The surface this nanobody covers is a stretch of helices and loops on a bacterial DUF433 domain-containing protein, where acidic side chains lie among tyrosines and other hydrophobic residues.

Target: MTQELLKRITIDPDICHGKPTIRGLRYPVDNMLELMASGMTMEELLADYPDLEKEDFLACINYAAKLTQIKSIYRLAS

Starting nanobody: QVQLQESGGGLVQPGGSLRLSCAASGFSIEIFRMSWVRQAPGEGREWVSSIYGFGDRTYYADSVKGRFTIARDNVKNTLYLLMDSLKSDDTAVYYCARGPPSRKDRSASWGQGTQVTVSS

Predicted structure:
Amino acid sequence: MTQELLKRITIDPDICHGKPTIRGLRYPVDNMLELMASGMTMEELLADYPDLEKEDFLACINYAAKLTQIKSIYRLAS
Amino acid sequence: QVQLQESGGGLVQPGGSLRLSCAASGFSIEIFRMSWVRQAPGEGREWVSSIYGFGDRTYYADSVKGRFTIARDNVKNTLYLLMDSLKSDDTAVYYCARGPPSRKDRSASWGQGTQVTVSS
């Protein structure tokens, strides 16, 4: 599940200045997280972004969660 | 901090044109659905038009279809409403809003509004 979702995250230097994006589309992960944090429900997100699916938003969450695990390890070590 | 500031309203004759602007700060206008909503004196809010994030998908209320055009400039982070063939029924305070113009206020941000008055 988590590894399959992470395959949806792409990094291409020619797309959005090399930021992580969804499936090679011009949807940066940080912007998707911002949309979710603004309080939009999954139903609202899917209605507003019909070329995305629930797993795309979950992939963004899983990507961010993985990054916080790395930072937490370094903070505990320091 | 999310802020929206509308401008460009004024007094115009029937059949005239105006361009409203909504300067946005604290977020990228590109990624959110953005909407124009208007409120005439003594009436509730009326949805006018929306433009969806990450593209140019646009939608209009039947009352303005063919006369109004919603657009955005992602470089200036500004939303526009180009209004043509204005009628007296278009007289209202016009607000821009971020996110769904739904009853869920957590996604809605409103500016102070800009007055449009269409009079002969």

Every structure and outcome here comes from computation, not experiment. Numbering runs sequentially along each chain, not by an antibody scheme, and residues are the binder's unless assigned to the target. Each design modifies the best so far, the incumbent.

Q: What does p.Phe54Pro, in CDR2, do for the starting nanobody?

A: It brings a predicted loss. Proline removes an aromatic ring and constrains the backbone, but neither version docks reliably, so contacts cannot explain the result.

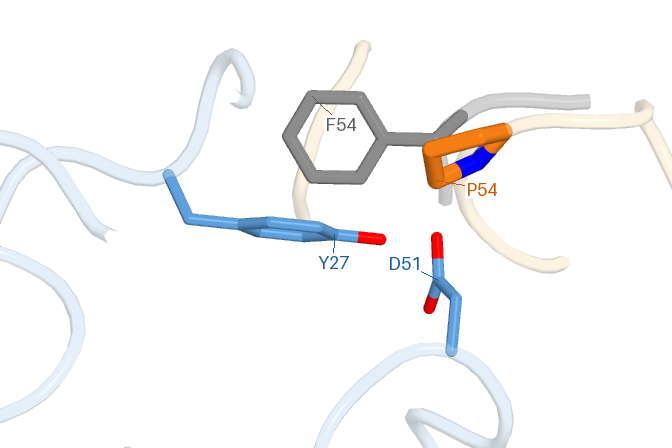
The p.Phe54Pro swap with target Tyr27 and Asp51, old binder overlaid on the new pose (old side chain gray, new orange, target residues blue). These views use one predicted model apiece and draw its polar contacts as dashes; the text counts only contacts that most of the models share.

Q: How about p.Ile31Pro and p.Phe32Asp in CDR1, with p.Tyr52Phe in CDR2?

A: This design ranks lower. Giving up two hydrophobic CDR1 side chains may hurt, though there is no trustworthy pose to check.

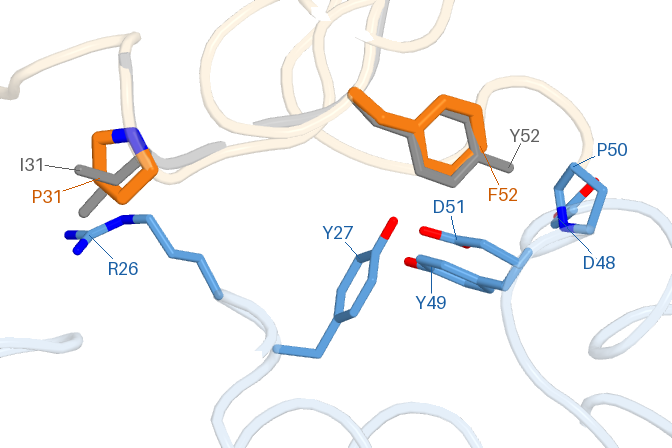
Overlay of p.Tyr52Phe and p.Ile31Pro, with target Asp48, Tyr49 and Pro50.

Q: Suppose we combine p.Ile31Leu, p.Arg33Pro and p.Phe54Leu?

A: A predicted loss follows. Two swaps stay hydrophobic while proline removes a CDR1 charge; with placement uncertain, none can be singled out.

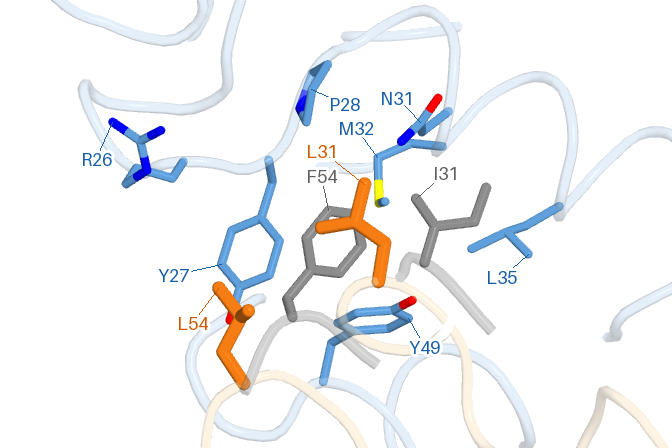
The p.Phe54Leu and p.Ile31Leu swaps, with target Tyr27, Leu35 and Tyr49.

Q: What of p.Phe54His alone?

A: It ranks below the start. The smaller, more polar ring may be less suitable, but the pose remains unsettled.

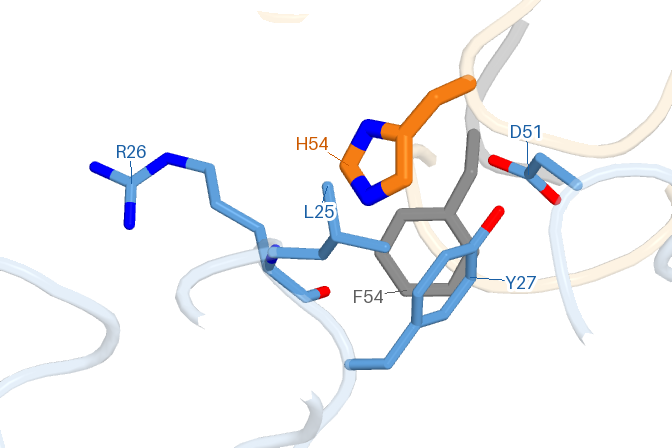
Overlay of p.Phe54His, with target Arg26, Tyr27 and Asp51.

Q: How does CDR2 respond to p.Phe54Ile, p.Asp56Gly and p.Thr58Ile?

A: With a predicted loss, so the start remains the incumbent. The loop sheds a ring, a charge and a hydroxyl without finding a dependable placement.

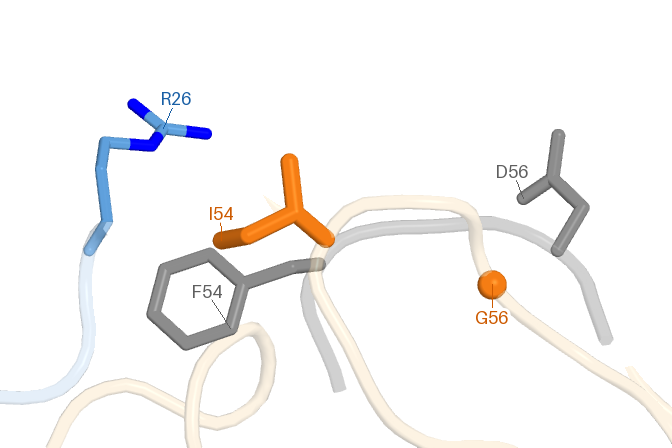
Overlay of p.Phe54Ile and p.Asp56Gly, with target Arg26.

Q: What happens with p.Asp105Ser, in CDR3?

A: It ranks higher and becomes the incumbent. A credible pose emerges, with Ser105 hydrogen-bonding to target Glu44. Plausibly, a small neutral hydroxyl suits a spot where aspartate would face another negative charge.

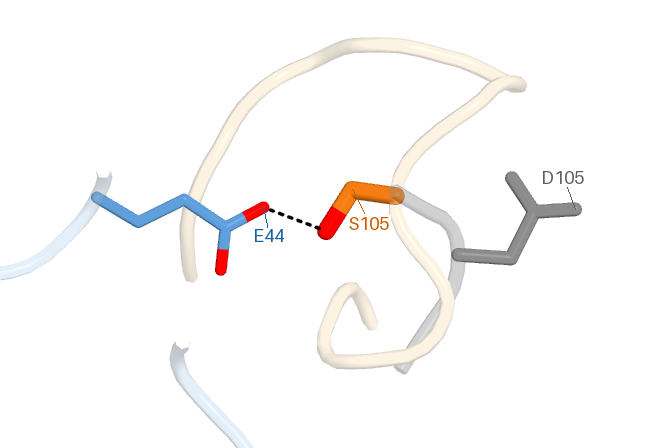
Overlay of p.Asp105Ser, with target Glu44.

Q: Where do p.Phe54Asp and p.Arg57Glu in CDR2, plus p.Ser105Tyr and p.Ser107Leu in CDR3, take us?

A: To a lower rank and an uncertain pose. In the incumbent, Phe54 rests against target Tyr27, Asn31, Met32 and Tyr49, while Arg57 meets target Pro50 and hydrogen-bonds to the backbone of target Asp48. Acids probably suit neither setting. Both serines also hydrogen-bond to target Glu44, which bulkier replacements may prevent.

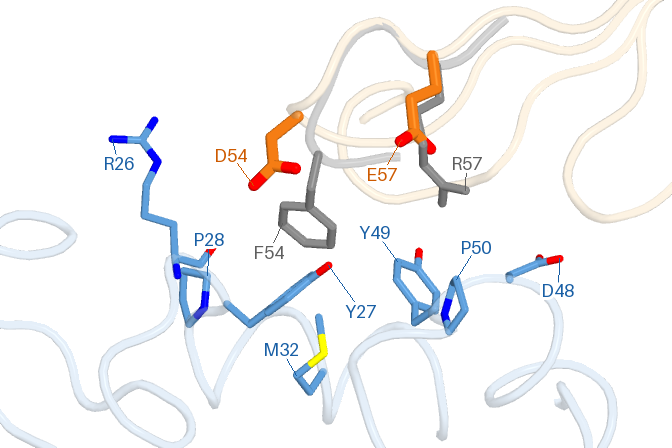
The p.Phe54Asp and p.Arg57Glu swaps on the earlier pose, with target Tyr27, Asp48 and Tyr49.

Q: And p.Phe54Leu with the CDR3 swap p.Pro100Phe?

A: The pair gives a predicted loss. It replaces both the ring against the target's tyrosines and the proline against target Glu44, and the docking becomes doubtful. Either swap could be responsible.

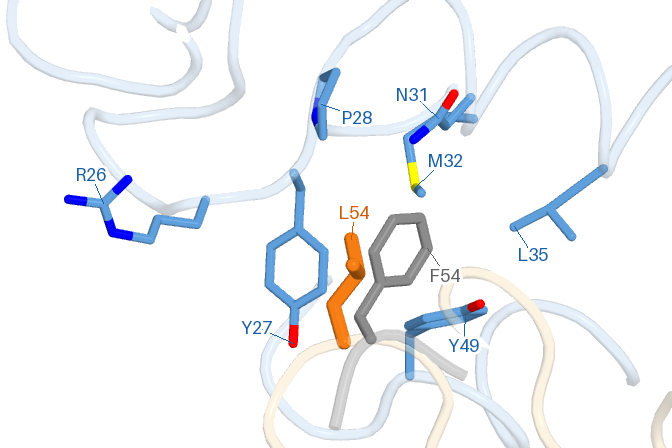
The p.Phe54Leu swap, with target Tyr27, Met32 and Tyr49.

Q: What if p.Phe54Leu accompanies p.Ser107Asn?

A: This ranks lower, with no clear pose. The outgoing Ser107 lies against target Gly39 and Met40 and bonds to target Glu44. Leu54 is common to this design and the previous one, suggesting, without proving, that it fits this incumbent poorly.

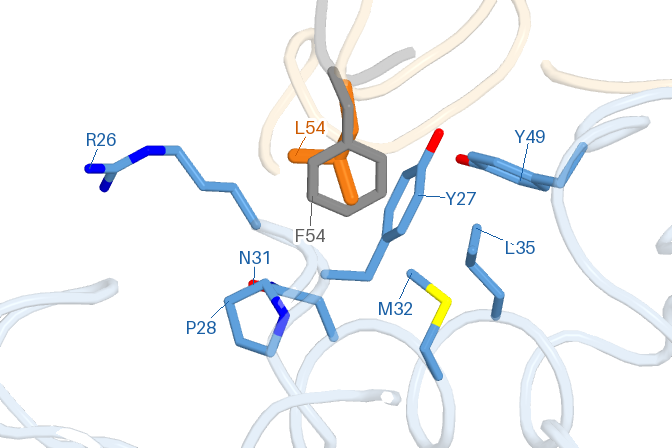
The p.Phe54Leu swap, with target Tyr27, Asn31 and Tyr49.

Q: How do p.Ser28Asn, p.Glu30Tyr, p.Gly55Glu and p.Pro100Phe, spanning all three CDRs, fare?

A: They yield a predicted gain, and all carry forward. Positions 28, 30 and 55 start without stable contacts. Now Asn28 grazes target Glu34, Tyr30 stays unengaged, and Glu55 sits near the like charge of target Asp51. Phe100 loses proline's contact with target Glu44.

Elsewhere, Phe32 gains target Met40, Phe54 gains target Leu35, and Tyr52 shifts from the target's Asp48 to its Pro50. Arg57 loses its backbone bond, and Ser107 leaves target Gly39. Added hydrophobic packing may help, but the swapped residues' own contacts explain little.

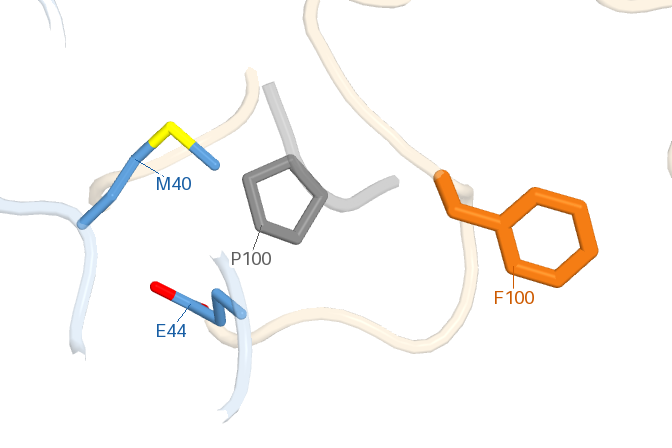
The p.Pro100Phe swap, with target Met40 and Glu44.

Q: Suppose we make two reversions, p.Asn28Ser and p.Glu55Gly, alongside p.Phe54Leu?

A: The predicted loss is large, and the pose unreliable. Removing the acid near target Asp51 does not make up for the rest, which includes losing Asn28's light touch and Phe54's broad contact with target Tyr27, Pro28, Asn31, Met32, Leu35 and Tyr49.

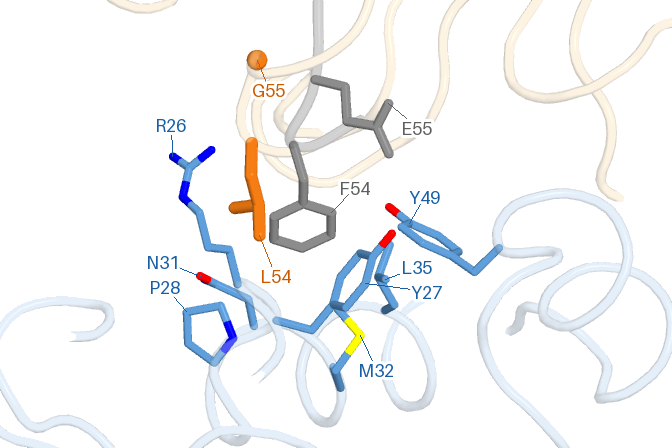
The p.Phe54Leu and p.Glu55Gly swaps, with target Tyr27, Pro28 and Tyr49.

Q: What about p.Tyr52Val with p.Phe54Leu?

A: This design ranks higher and takes over. Val52 packs against target Asp48, where tyrosine had met target Pro50. Leu54 keeps only target Tyr27 and Tyr49 from phenylalanine's patch. Asn28 now hydrogen-bonds to target Glu34, although Arg103 loses a salt bridge to target Asp48. Perhaps two smaller side chains let the binder reseat; leucine's value seems to depend on its company.

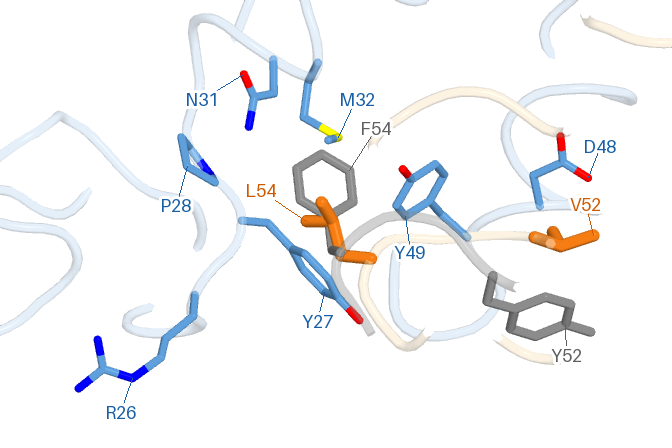
The p.Phe54Leu and p.Tyr52Val swaps, with target Tyr27, Asp48 and Tyr49.

Q: What comes of p.Tyr30Glu, p.Val52Tyr, p.Leu54Ile and p.Phe100Pro?

A: A far lower rank, without convincing docking. In the incumbent, Tyr30 brushes target Asn31, Val52 meets target Asp48, Leu54 meets the target's tyrosines, and Phe100 now reaches target Glu44 and Asp48. Disturbing all these together obscures which matters most.

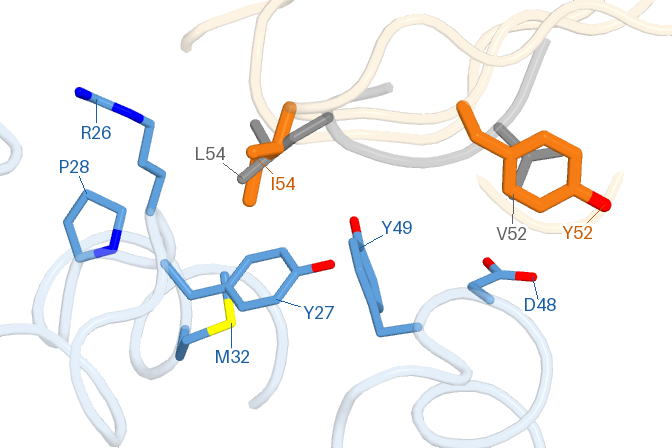
The p.Leu54Ile and p.Val52Tyr swaps, with target Tyr27, Asp48 and Tyr49.

Q: How about p.Thr58Ile in CDR2, with p.Lys104Tyr and p.Arg106Pro in CDR3?

A: The ranking is essentially unchanged, and the incumbent stays. Positions 58 and 104 hold no lasting contact before or after. Arg106 skims target Ser38 and Gly39, and proline only the latter. Despite small shifts elsewhere, these positions look peripheral.

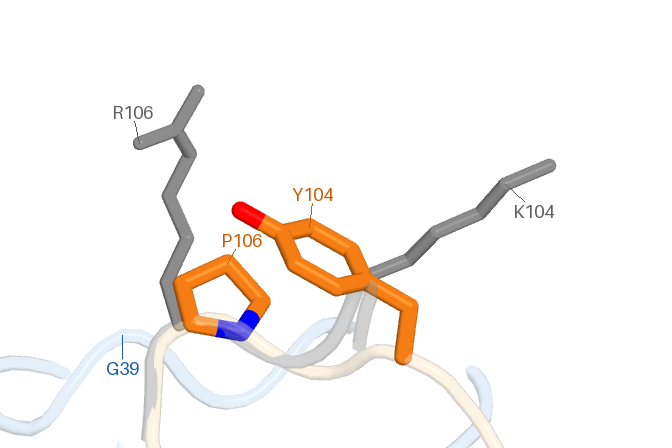
The p.Arg106Pro and p.Lys104Tyr swaps, with target Gly39.

Q: What do p.Gly99Leu, p.Pro101Ser and p.Ser107Asn do in CDR3?

A: They produce a predicted gain and a new incumbent. Leu99, like glycine, has no stable target partner, while Ser101 newly brushes target Glu44, Ala47 and Asp48. Asn107 trades serine's packing against target Ser38, Gly39 and Met40 for a hydrogen bond to the backbone of target Ser38.

Phe100 leaves the target's Asp48 and gains its Ser38 and Met40, plausibly a better home for a ring. Leu54 adds a backbone hydrogen bond to target Tyr49, while Ser105 loses its bond to target Glu44. No single swap can claim the credit.

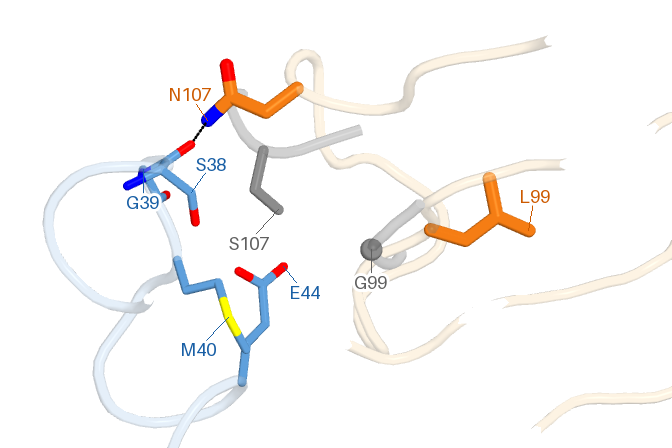
The p.Ser107Asn and p.Gly99Leu swaps, with target Ser38, Gly39, Met40 and Glu44.

Q: Where does p.Ile31Tyr with p.Arg57His rank?

A: Far lower, with its placement in doubt. Ile31 nestles against target Asn31, Glu34 and Leu35 and makes a backbone hydrogen bond to target Tyr49; tyrosine may be too bulky there. Arg57, lying against target Pro50, again bonds to the backbone of target Asp48 in this incumbent, and histidine may lack the reach.

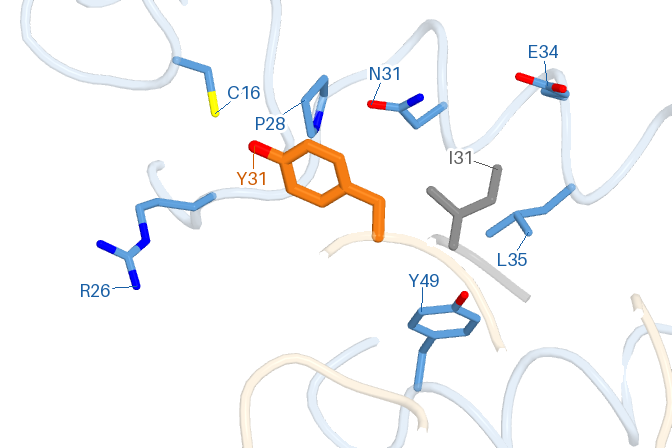
The p.Ile31Tyr swap, with target Asn31, Glu34, Leu35 and Tyr49.

Q: Suppose we try p.Asn28Gly and p.Tyr30Glu in CDR1, with p.Gly53Ala and p.Leu54Lys in CDR2?

A: A large predicted loss results, and no reliable pose. Glycine cannot supply Asn28's side-chain bond to target Glu34, and lysine brings charge where leucine meets target Tyr27 and Tyr49. These seem likelier causes than altering the light contacts of Tyr30 with target Asn31 and Gly53 with target Tyr49, but none is tested alone.

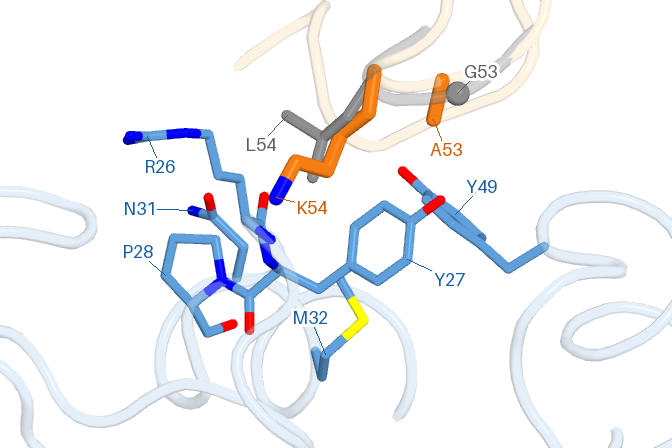
The p.Leu54Lys and p.Gly53Ala swaps on the earlier pose, with target Tyr27, Met32 and Tyr49.

The best design overall is the incumbent formed by p.Gly99Leu, p.Pro101Ser and p.Ser107Asn: QVQLQESGGGLVQPGGSLRLSCAASGFNIYIFRMSWVRQAPGEGREWVSSIVGLEDRTYYADSVKGRFTIARDNVKNTLYLLMDSLKSDDTAVYYCARLFSSRKSRNASWGQGTQVTVSS

It also carries p.Ser28Asn, p.Glu30Tyr, p.Tyr52Val, p.Phe54Leu, p.Gly55Glu, p.Pro100Phe and p.Asp105Ser. It ranks far higher than the start, with moderate confidence in its predicted interface.

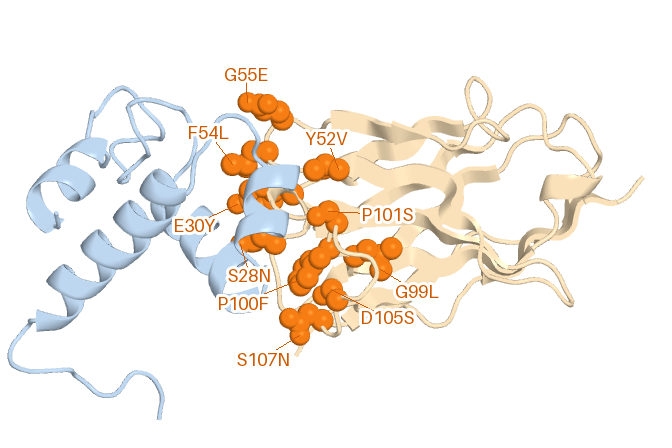
The whole final complex, target pale blue and binder pale orange, with side chains changed from the start as orange spheres.

For this target, the predictions favor hydrophobic packing bordered by polar bonds. Ile31 and Phe32 cover the target's helix around its Leu35, Leu54 meets its Tyr27 and Tyr49, and Phe100 meets its Ser38, Met40 and Glu44. Position 54 prefers phenylalanine or, alongside the compact Val52, leucine. Around these, the amides of Asn28 and Asn107 bond to the target's Glu34 and Ser38 backbone, while Arg33 forms a salt bridge with target Asp48 and Arg57 reaches that residue's backbone.

The predictions disfavor aspartate at 105, near target Glu44, and proline or histidine at 54. Less directly, combined swaps argue against charge at 54, extra bulk at 31 and replacing Arg57. Acids are not excluded everywhere: Glu55 hydrogen-bonds to target Tyr27 despite the nearby target Asp51, so each side chain is best judged together with its neighbors.